The site on this Bacteroidota thiol-disulfide isomerase posed a mixed chemical problem: aromatic side chains and backbone groups on loops lay among acidic and basic residues, so a binder had to cover nonpolar surface while accommodating the charges beside it. All structures were computed, and every binding outcome was a prediction drawn from a modeled interface rather than a measurement.

The target sequence was: MLSIFTLFSQETITWETNYETALLKAKKENKLILMNFSGSDWCANCIRLEKAVFTTDAFFNYSKDKFILLRLDFPQRSKNKLSEEQTKHNEALAEKFNPEGEFPLVIILNTSGKTVGKTGYVDGGADPFIKTIEKIIN

The starting 68-residue minibinder was: MTKEELEDRLKRTFKLVDFGERDENTEDLSDDELIEMLERLKKEYKGRRKIMMYINGALDKLYERRNQ

Modelled complex:
């Protein structure tokens, strides 16, 4: 095992946490944005979606050439509290895009930040989720 | 009750239901009483995002416990 492995892993798809960064990347790379509203420490369906879809090879291979991934987390345990800036950022986006307080909520945006479509929880793992996304974007 | 007091009350209810957290202000209501209260408040405060998050989060857990 090389000690540098843990410090140089730069070639993986990552979830953005900043909207403006995600929008700039989407414009540069000519991709859509997949924006996920999550409650990582309380929302059972958010946790199921992450485990059954967002962490799978099927979703990685599907999404890497189509989307900038943006994760907006809303943890509620004190030990998981995000920074004040990140909390304010996430709450501002929820006011605009998630006024009914739905969790999980997945919104697809174009490079202009316009909503293309949205979905909630999709049962059955990566394949049904991907089919739902394909109906939204095609 | 002020909007801030309601939000604080619902946050406490959410933390009780989802996390088992209690303090001196935590209400002593049964799961059925909580469901009834939260369903009523859900109708009244539709469109209030933060309140709705607490309500929906607590209701989801309460219904799960009732063996839905």
């Amino acid at each position: 095992m090389l000690s540098i492995f843990t410090l140089f892993s730069q070639e993986t798809i990552t979830w953005e946490t900043n909207y403006e960064t995600a929008l700039l990347k989407a414009k540069k790379e000519n991709k859509l944005i997949l924006m996920n509203f999550s409650g990582s420490d309380w929302c059972a369906n958010c946790i199921r979606l992450e485990k059954a879809v967002f962490t799978t090879d099927a979703f990685f291979n599907y999404s890497k050439d189509k989307f900038i991934l943006l994760r907006l987390d809303f943890p509620q345990r004190s030990k998981n509290k995000l920074s004040e800036e990140q909390t304010k950022h996430n709450e501002a986006l929820a006011e605009k895009f998630n006024p009914e307080g739905e969790f999980p909520l997945v919104i697809i945006l174009n490079t202009s930040g316009k909503t293309v479509g949205k979905t909630g929880y999709v049962d059955g793992g990566a394949d049904p989720f991907i089919k739902t996304i394909e109906k939204i974007i095609n | 009750m002020t909007k801030e007091e309601l939000e604080d009350r619902l946050k406490r209810t959410f933390k009780l239901v989802d996390f088992g957290e209690r303090d001196e202000n935590t209400e002593d209501l049964s799961d059925d009483e909580l469901i009834e209260m939260l369903e009523r408040l859900k109708k009244e405060y539709k469109g209030r995002r933060k309140i709705m998050m607490y309500i929906n989060g607590a209701l989801d857990k309460l219904y799960e416990r009732r063996n839905q």

Each mutant was built from and compared with the parent sequence, meaning the best design up to that point. Residues belong to the binder unless assigned to the target.

F19M/K46H was predicted to diminish binding sharply. In helix 1, F19 had rested against target W42, Q76 and R77, while loop residue K46 only grazed target E100. The mutant could not be placed reliably, so loss of the ring's packing was a plausible but unconfirmed cause.

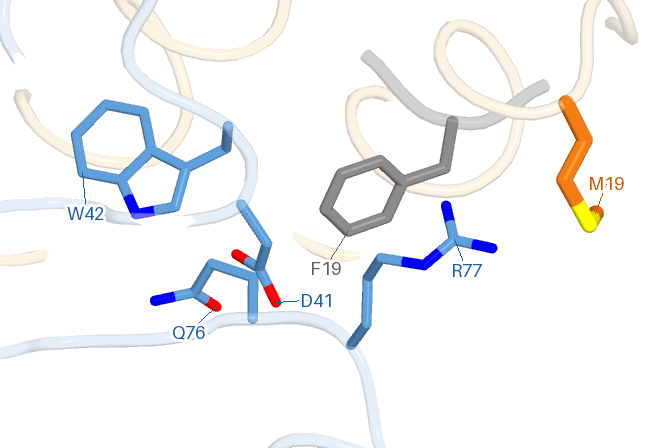
F19M is shown with target D41, W42, Q76 and R77, with the old side chain gray, the new one orange and target residues blue. The close-ups each come from a single predicted structure, whose polar contacts are dashed; a bond that most other predictions lack is treated as absent in the text.

F14W/F19R/Y54L was expected to be a much weaker binder, and its docking was uncertain. Both phenylalanines had covered target W42 and Q76, whereas Y54 had little contact. Enlarging one ring and exchanging the other for a charge may have spoiled that fit.

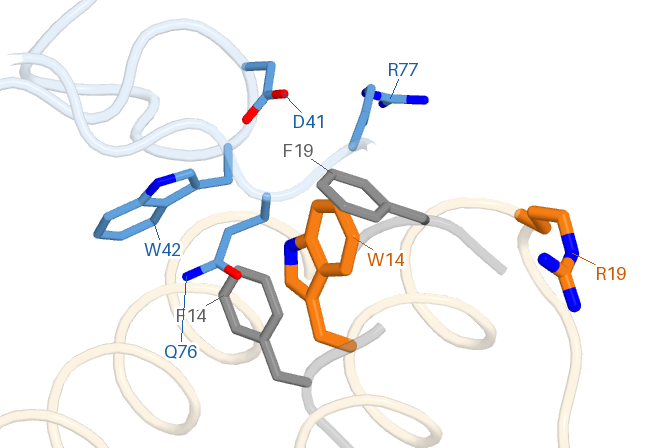
F14W and F19R are shown with target D41, W42, Q76 and R77.

D18V/R48E was predicted to boost binding and became the parent sequence. D18 had scarcely reached target W42, but valine packed against it, plausibly suiting the indole better than a carboxylate did. Binder position 48 stayed at the fringe of target P99, although its charge reversal may also have contributed.

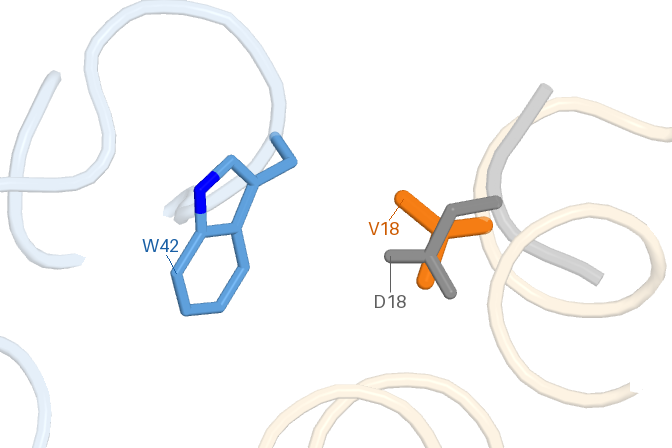
D18V is shown with target W42.

F19E/K46Y gave a large predicted loss, with no dependable binding geometry. It put a carboxylate where F19 had covered target W42, Q76 and R77, and replaced a lysine that by then lay against target E100.

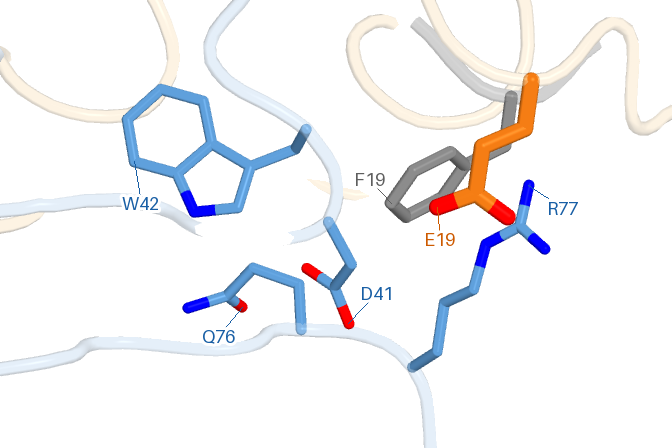
F19E is shown with target D41, W42, Q76 and R77.

V18M/M53R was predicted to destabilize the complex severely. The contacts did not explain this: M18 still met target W42, and R53 in helix 3 kept target W42 and F103 while adding target F74 and a salt bridge to target E91. Partly burying a charge among aromatic rings may have cost more than the bridge returned.

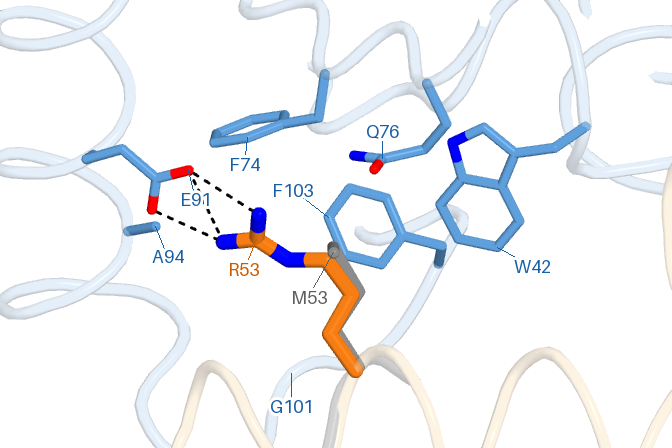
M53R is shown with target W42, F74, E91 and F103.

K46I/R49K/E64K was predicted to be highly damaging. I46 largely withdrew from target E100, and K49 lost the salt bridge to target E95 despite gaining a backbone hydrogen bond to target P99. E64K turned a salt bridge with target R48 into a pairing of positive charges, so poorer electrostatics probably contributed.

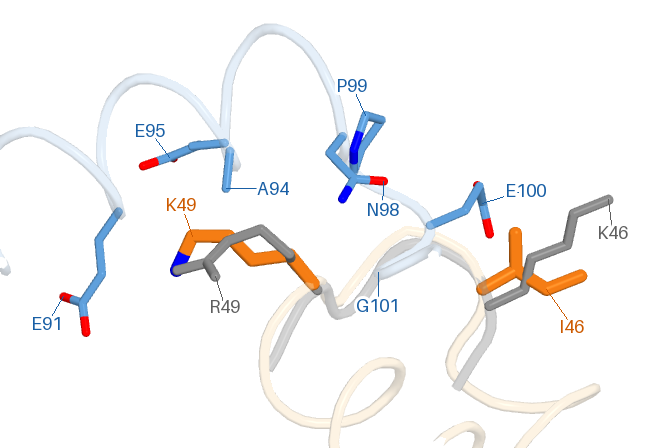
R49K and K46I are shown with target E91, E95, P99 and E100.

E21Y/M53Q brought a predicted gain and was carried forward. Loop position 21, previously without a lasting contact, hydrogen-bonded to target R77 through tyrosine. The uncharged Q53 preserved packing with target W42 and F103, and M52 settled against target E100. The two mutations' contributions were not separated.

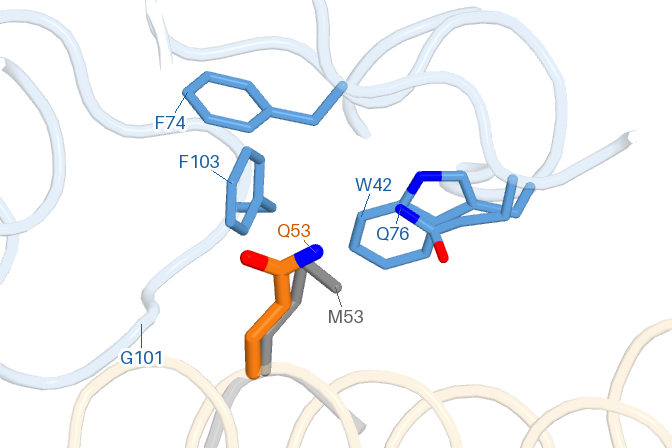
M53Q is shown with target W42, F74 and F103.

R22P/R40K/R49F was predicted to stabilize the complex and became the parent sequence. Positions 22 and 40 had no persistent target contact. In helix 3, F49 gave up salt bridges to target E91 and E95 but lay against target F74, A94, E95, P99, G101 and F103, with a backbone hydrogen bond to that proline. K50 paired with target E91, while Q53 loosened from target F103 and N56 lost its bond to target G101. Aromatic packing probably outweighed the losses, though R49F was not tested alone.

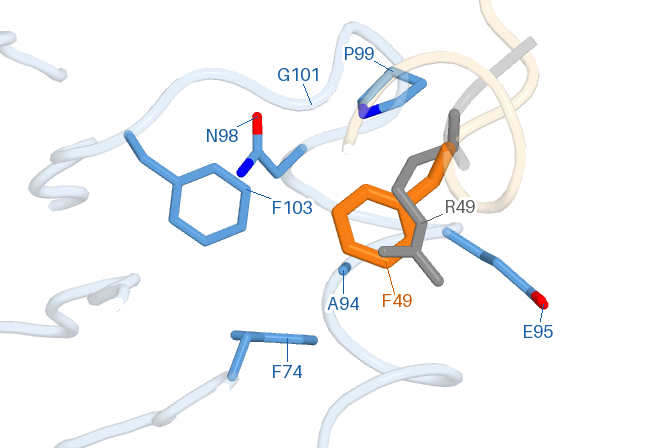
R49F is shown with target F74, A94, E95, P99 and F103.

For F14N/M52A/Q53N, the predicted loss was large. N14 hydrogen-bonded to target Q76 but no longer covered target W42. Because A52 still met target E100 and N53 met target F103, the missing ring was the likeliest cause.

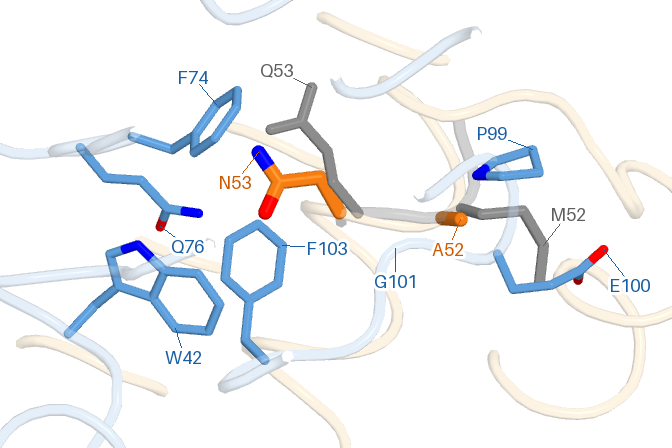
Q53N and M52A are shown with target W42, E100 and F103.

F14E/K15A was expected to be a far weaker binder. E14 likewise traded aromatic packing for a hydrogen bond to target Q76, and A15 lost a glancing contact there. A polar bond seemed a poor substitute for covering target W42.

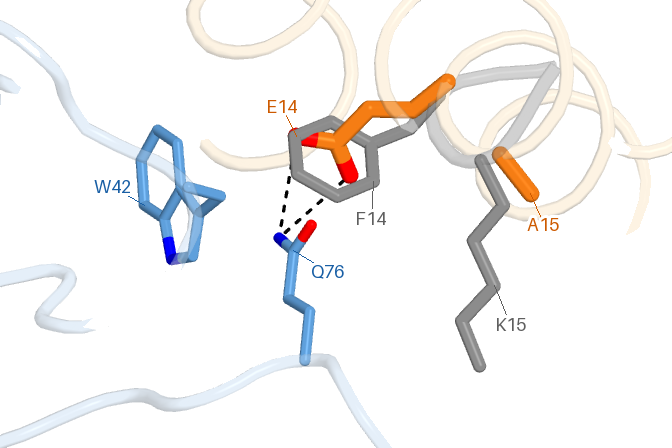
F14E and K15A are shown with target W42 and Q76.

I51L/M52Q was predicted to be tolerated, without an advantage, and was not retained. Position 51 stayed out of the interface, and Q52 lay against target E100 as methionine had. New hydrogen bonds from Q53 and N56 brought no evident benefit.

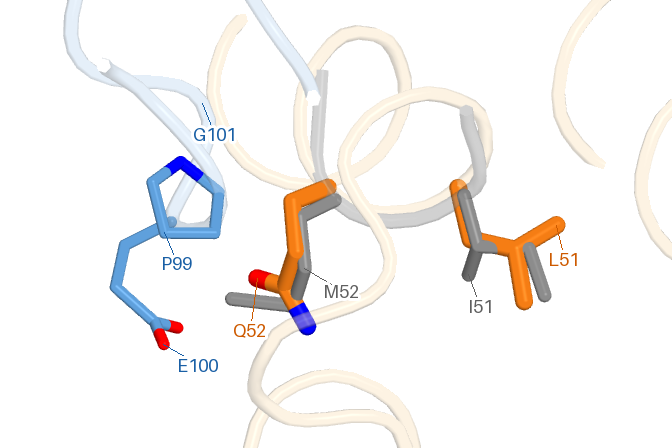
M52Q and I51L are shown with target P99, E100 and G101.

F19Y/G47A/F49T was predicted to diminish binding greatly. Y19 bonded to the backbone of target D41 but lost packing with target W42 and Q76, and A47 lost glycine's backbone hydrogen bond to target E100. The small T49 reached only target A94 and P99, leaving the aromatic residues that F49 had engaged.

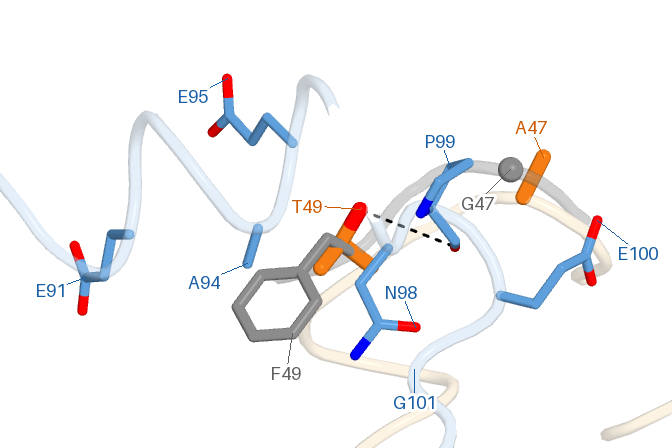
F49T and G47A are shown with target A94, P99 and E100.

G47Y/F49Y/Y54S also produced a large predicted loss. The binder shifted, Y49 packed only against target G101, and both the bond from position 47 to target E100 and the E64 bridge to target R48 disappeared. S54 lost only a marginal contact. Bulk in the loop or a hydroxyl on the enclosed ring may have prevented the earlier fit.

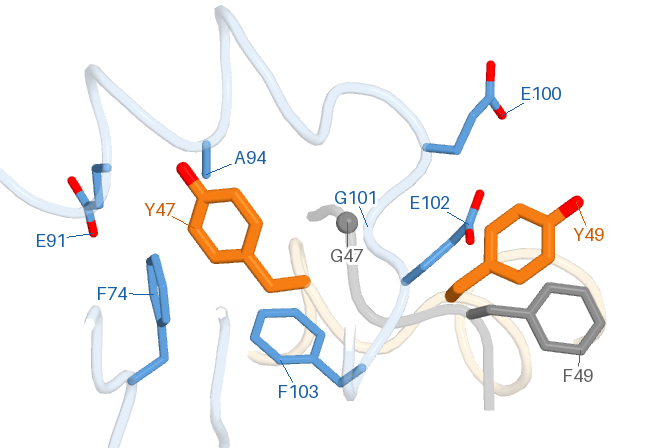
F49Y and G47Y are shown with target F74, A94, E100, G101 and F103, with the old binder superimposed on the new pose.

M52Q/D60E left predicted binding essentially unchanged, and the parent sequence stood. Q52 again kept contact with target E100, while position 60 remained peripheral. Hydrogen bonds gained by Q53 and N56 may have offset loss of the E64 salt bridge.

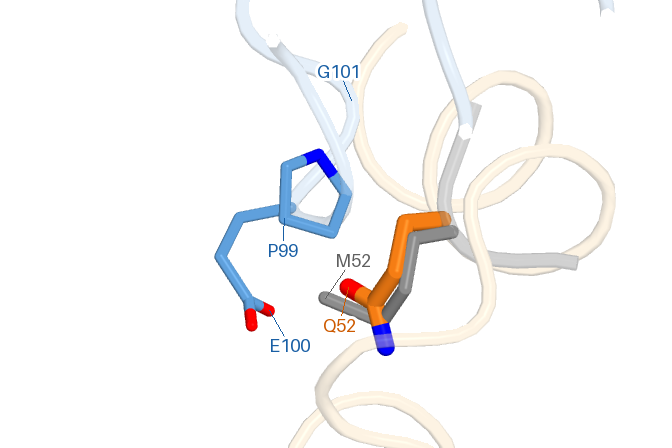
M52Q is shown with target P99, E100 and G101.

F14V/F19W was predicted to destabilize the complex strongly. V14 merely brushed target Q76, and W19 kept target Q76 and R77, but neither covered target W42. Hydrophobic character without the matching shape appeared insufficient.

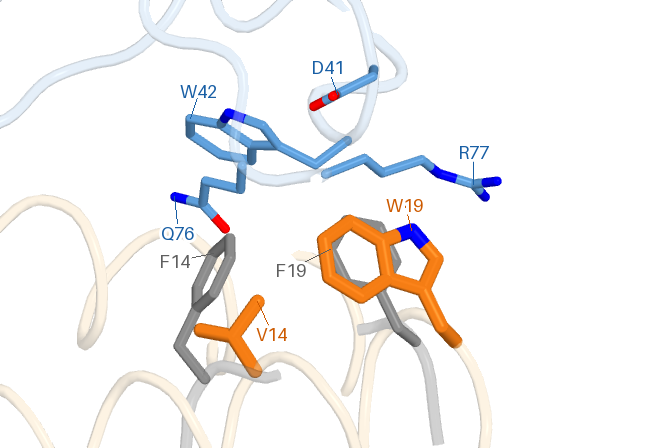
F19W and F14V are shown with target W42, Q76 and R77.

K15R/T26D/Q53M was predicted to be neutral and was not kept. R15 bonded to the backbone of target Q76, M53 packed against target W42, F74 and F103, and D26 stayed clear of the interface, while the E64 salt bridge was lost. Either methionine or glutamine thus seemed acceptable at position 53.

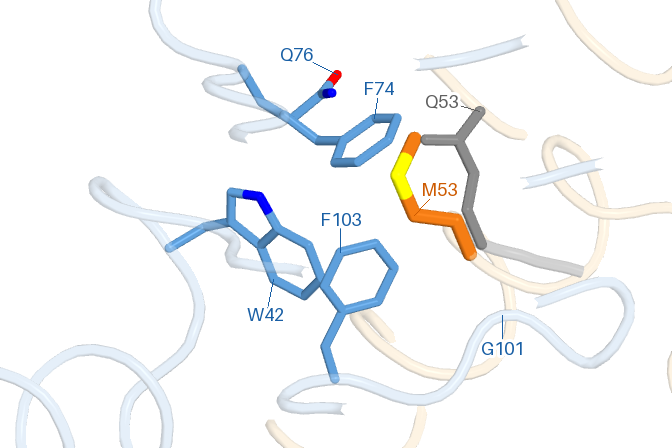
Q53M is shown with target W42, F74 and F103.

F14P/F19H was predicted to be severely damaging. Neither new residue held a lasting target contact, so both rings' packing on target W42 and Q76 was gone. Proline may also have distorted helix 1.

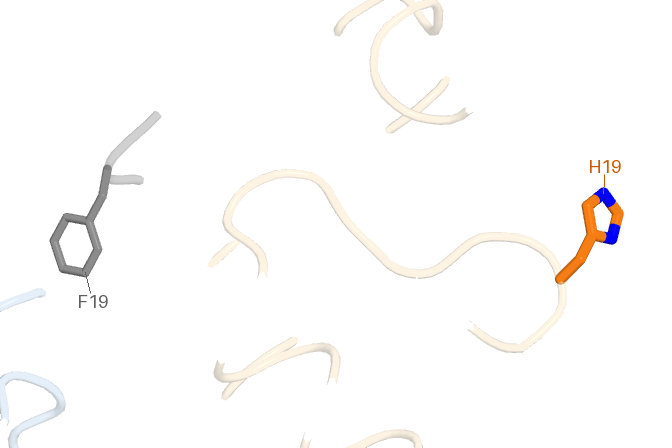
F19H is shown with the old binder superimposed on the new pose and no target residue near enough to draw.

With F19E/G47E, predicted binding fell steeply. E19 only skimmed target Q76 and R77, and E47 replaced the backbone bond to target E100 with a nearby negative charge, which was probably repulsive.

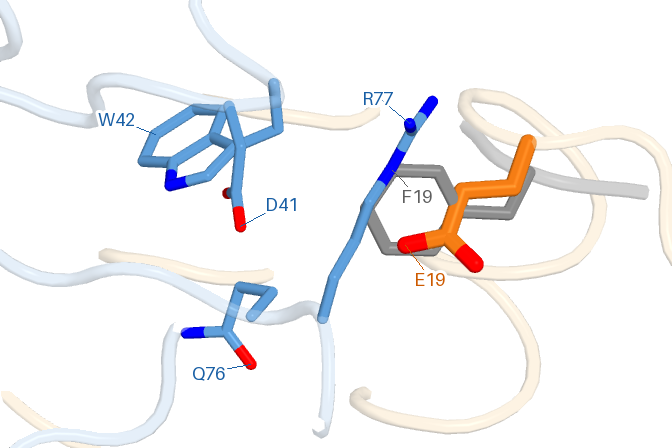
F19E is shown with target D41, W42, Q76 and R77.

F19Y/F49M was expected to be a much weaker binder. Y19 retained its packing and added hydrogen bonds to target D41, whereas M49 kept target A94 and P99 but lost target F74, E95, G101 and F103. That pointed to the missing ring at position 49, although a cost from the tyrosine could not be excluded.

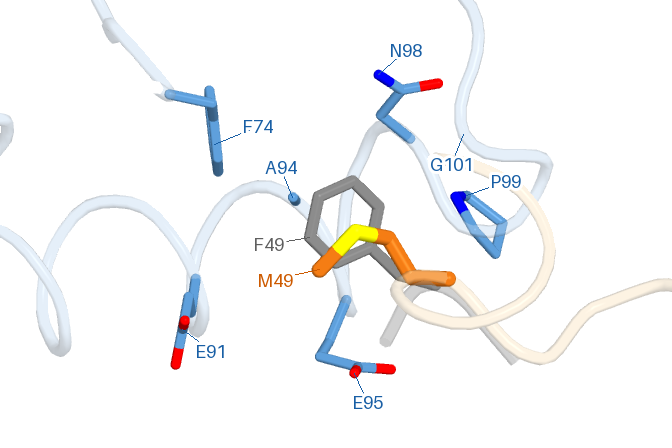
F49M is shown with target F74, A94, E95, P99 and G101.

The best design overall carried D18V/E21Y/R22P/R40K/R48E/R49F/M53Q and was predicted, with a confidently modeled interface, to bind far better than the start.

Its sequence was: MTKEELEDRLKRTFKLVVFGYPDENTEDLSDDELIEMLEKLKKEYKGEFKIMQYINGALDKLYERRNQ

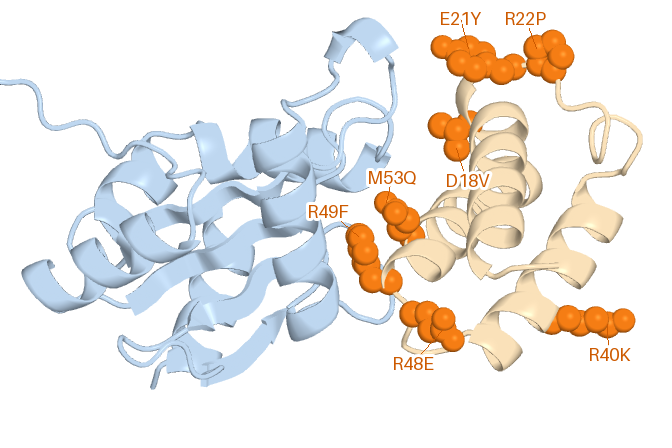
The whole final complex is shown with the target pale blue, the binder pale orange and side chains that differ from the start as orange spheres.

The predictions favored a binder with two nonpolar anchors. On helix 1, F14, V18 and F19 covered target W42, with the rings extending to target Q76 and R77. On helix 3, F49 fitted among target F74, A94, P99 and F103. Around these, the preferred design kept glycine at 47 and asparagine at 56 for hydrogen bonds to target E100, and K50 and E64 for salt bridges to target E91 and R48, respectively. Methionine or glutamine suited positions 52 and 53.

Because mutations always came in groups, individual preferences remained inferences. The predictions disfavored every mutant that replaced F14, F19 or F49, even with another aromatic residue, along with those that added a side chain at 47, put arginine at 53, or set a like charge beside target E100 or R48.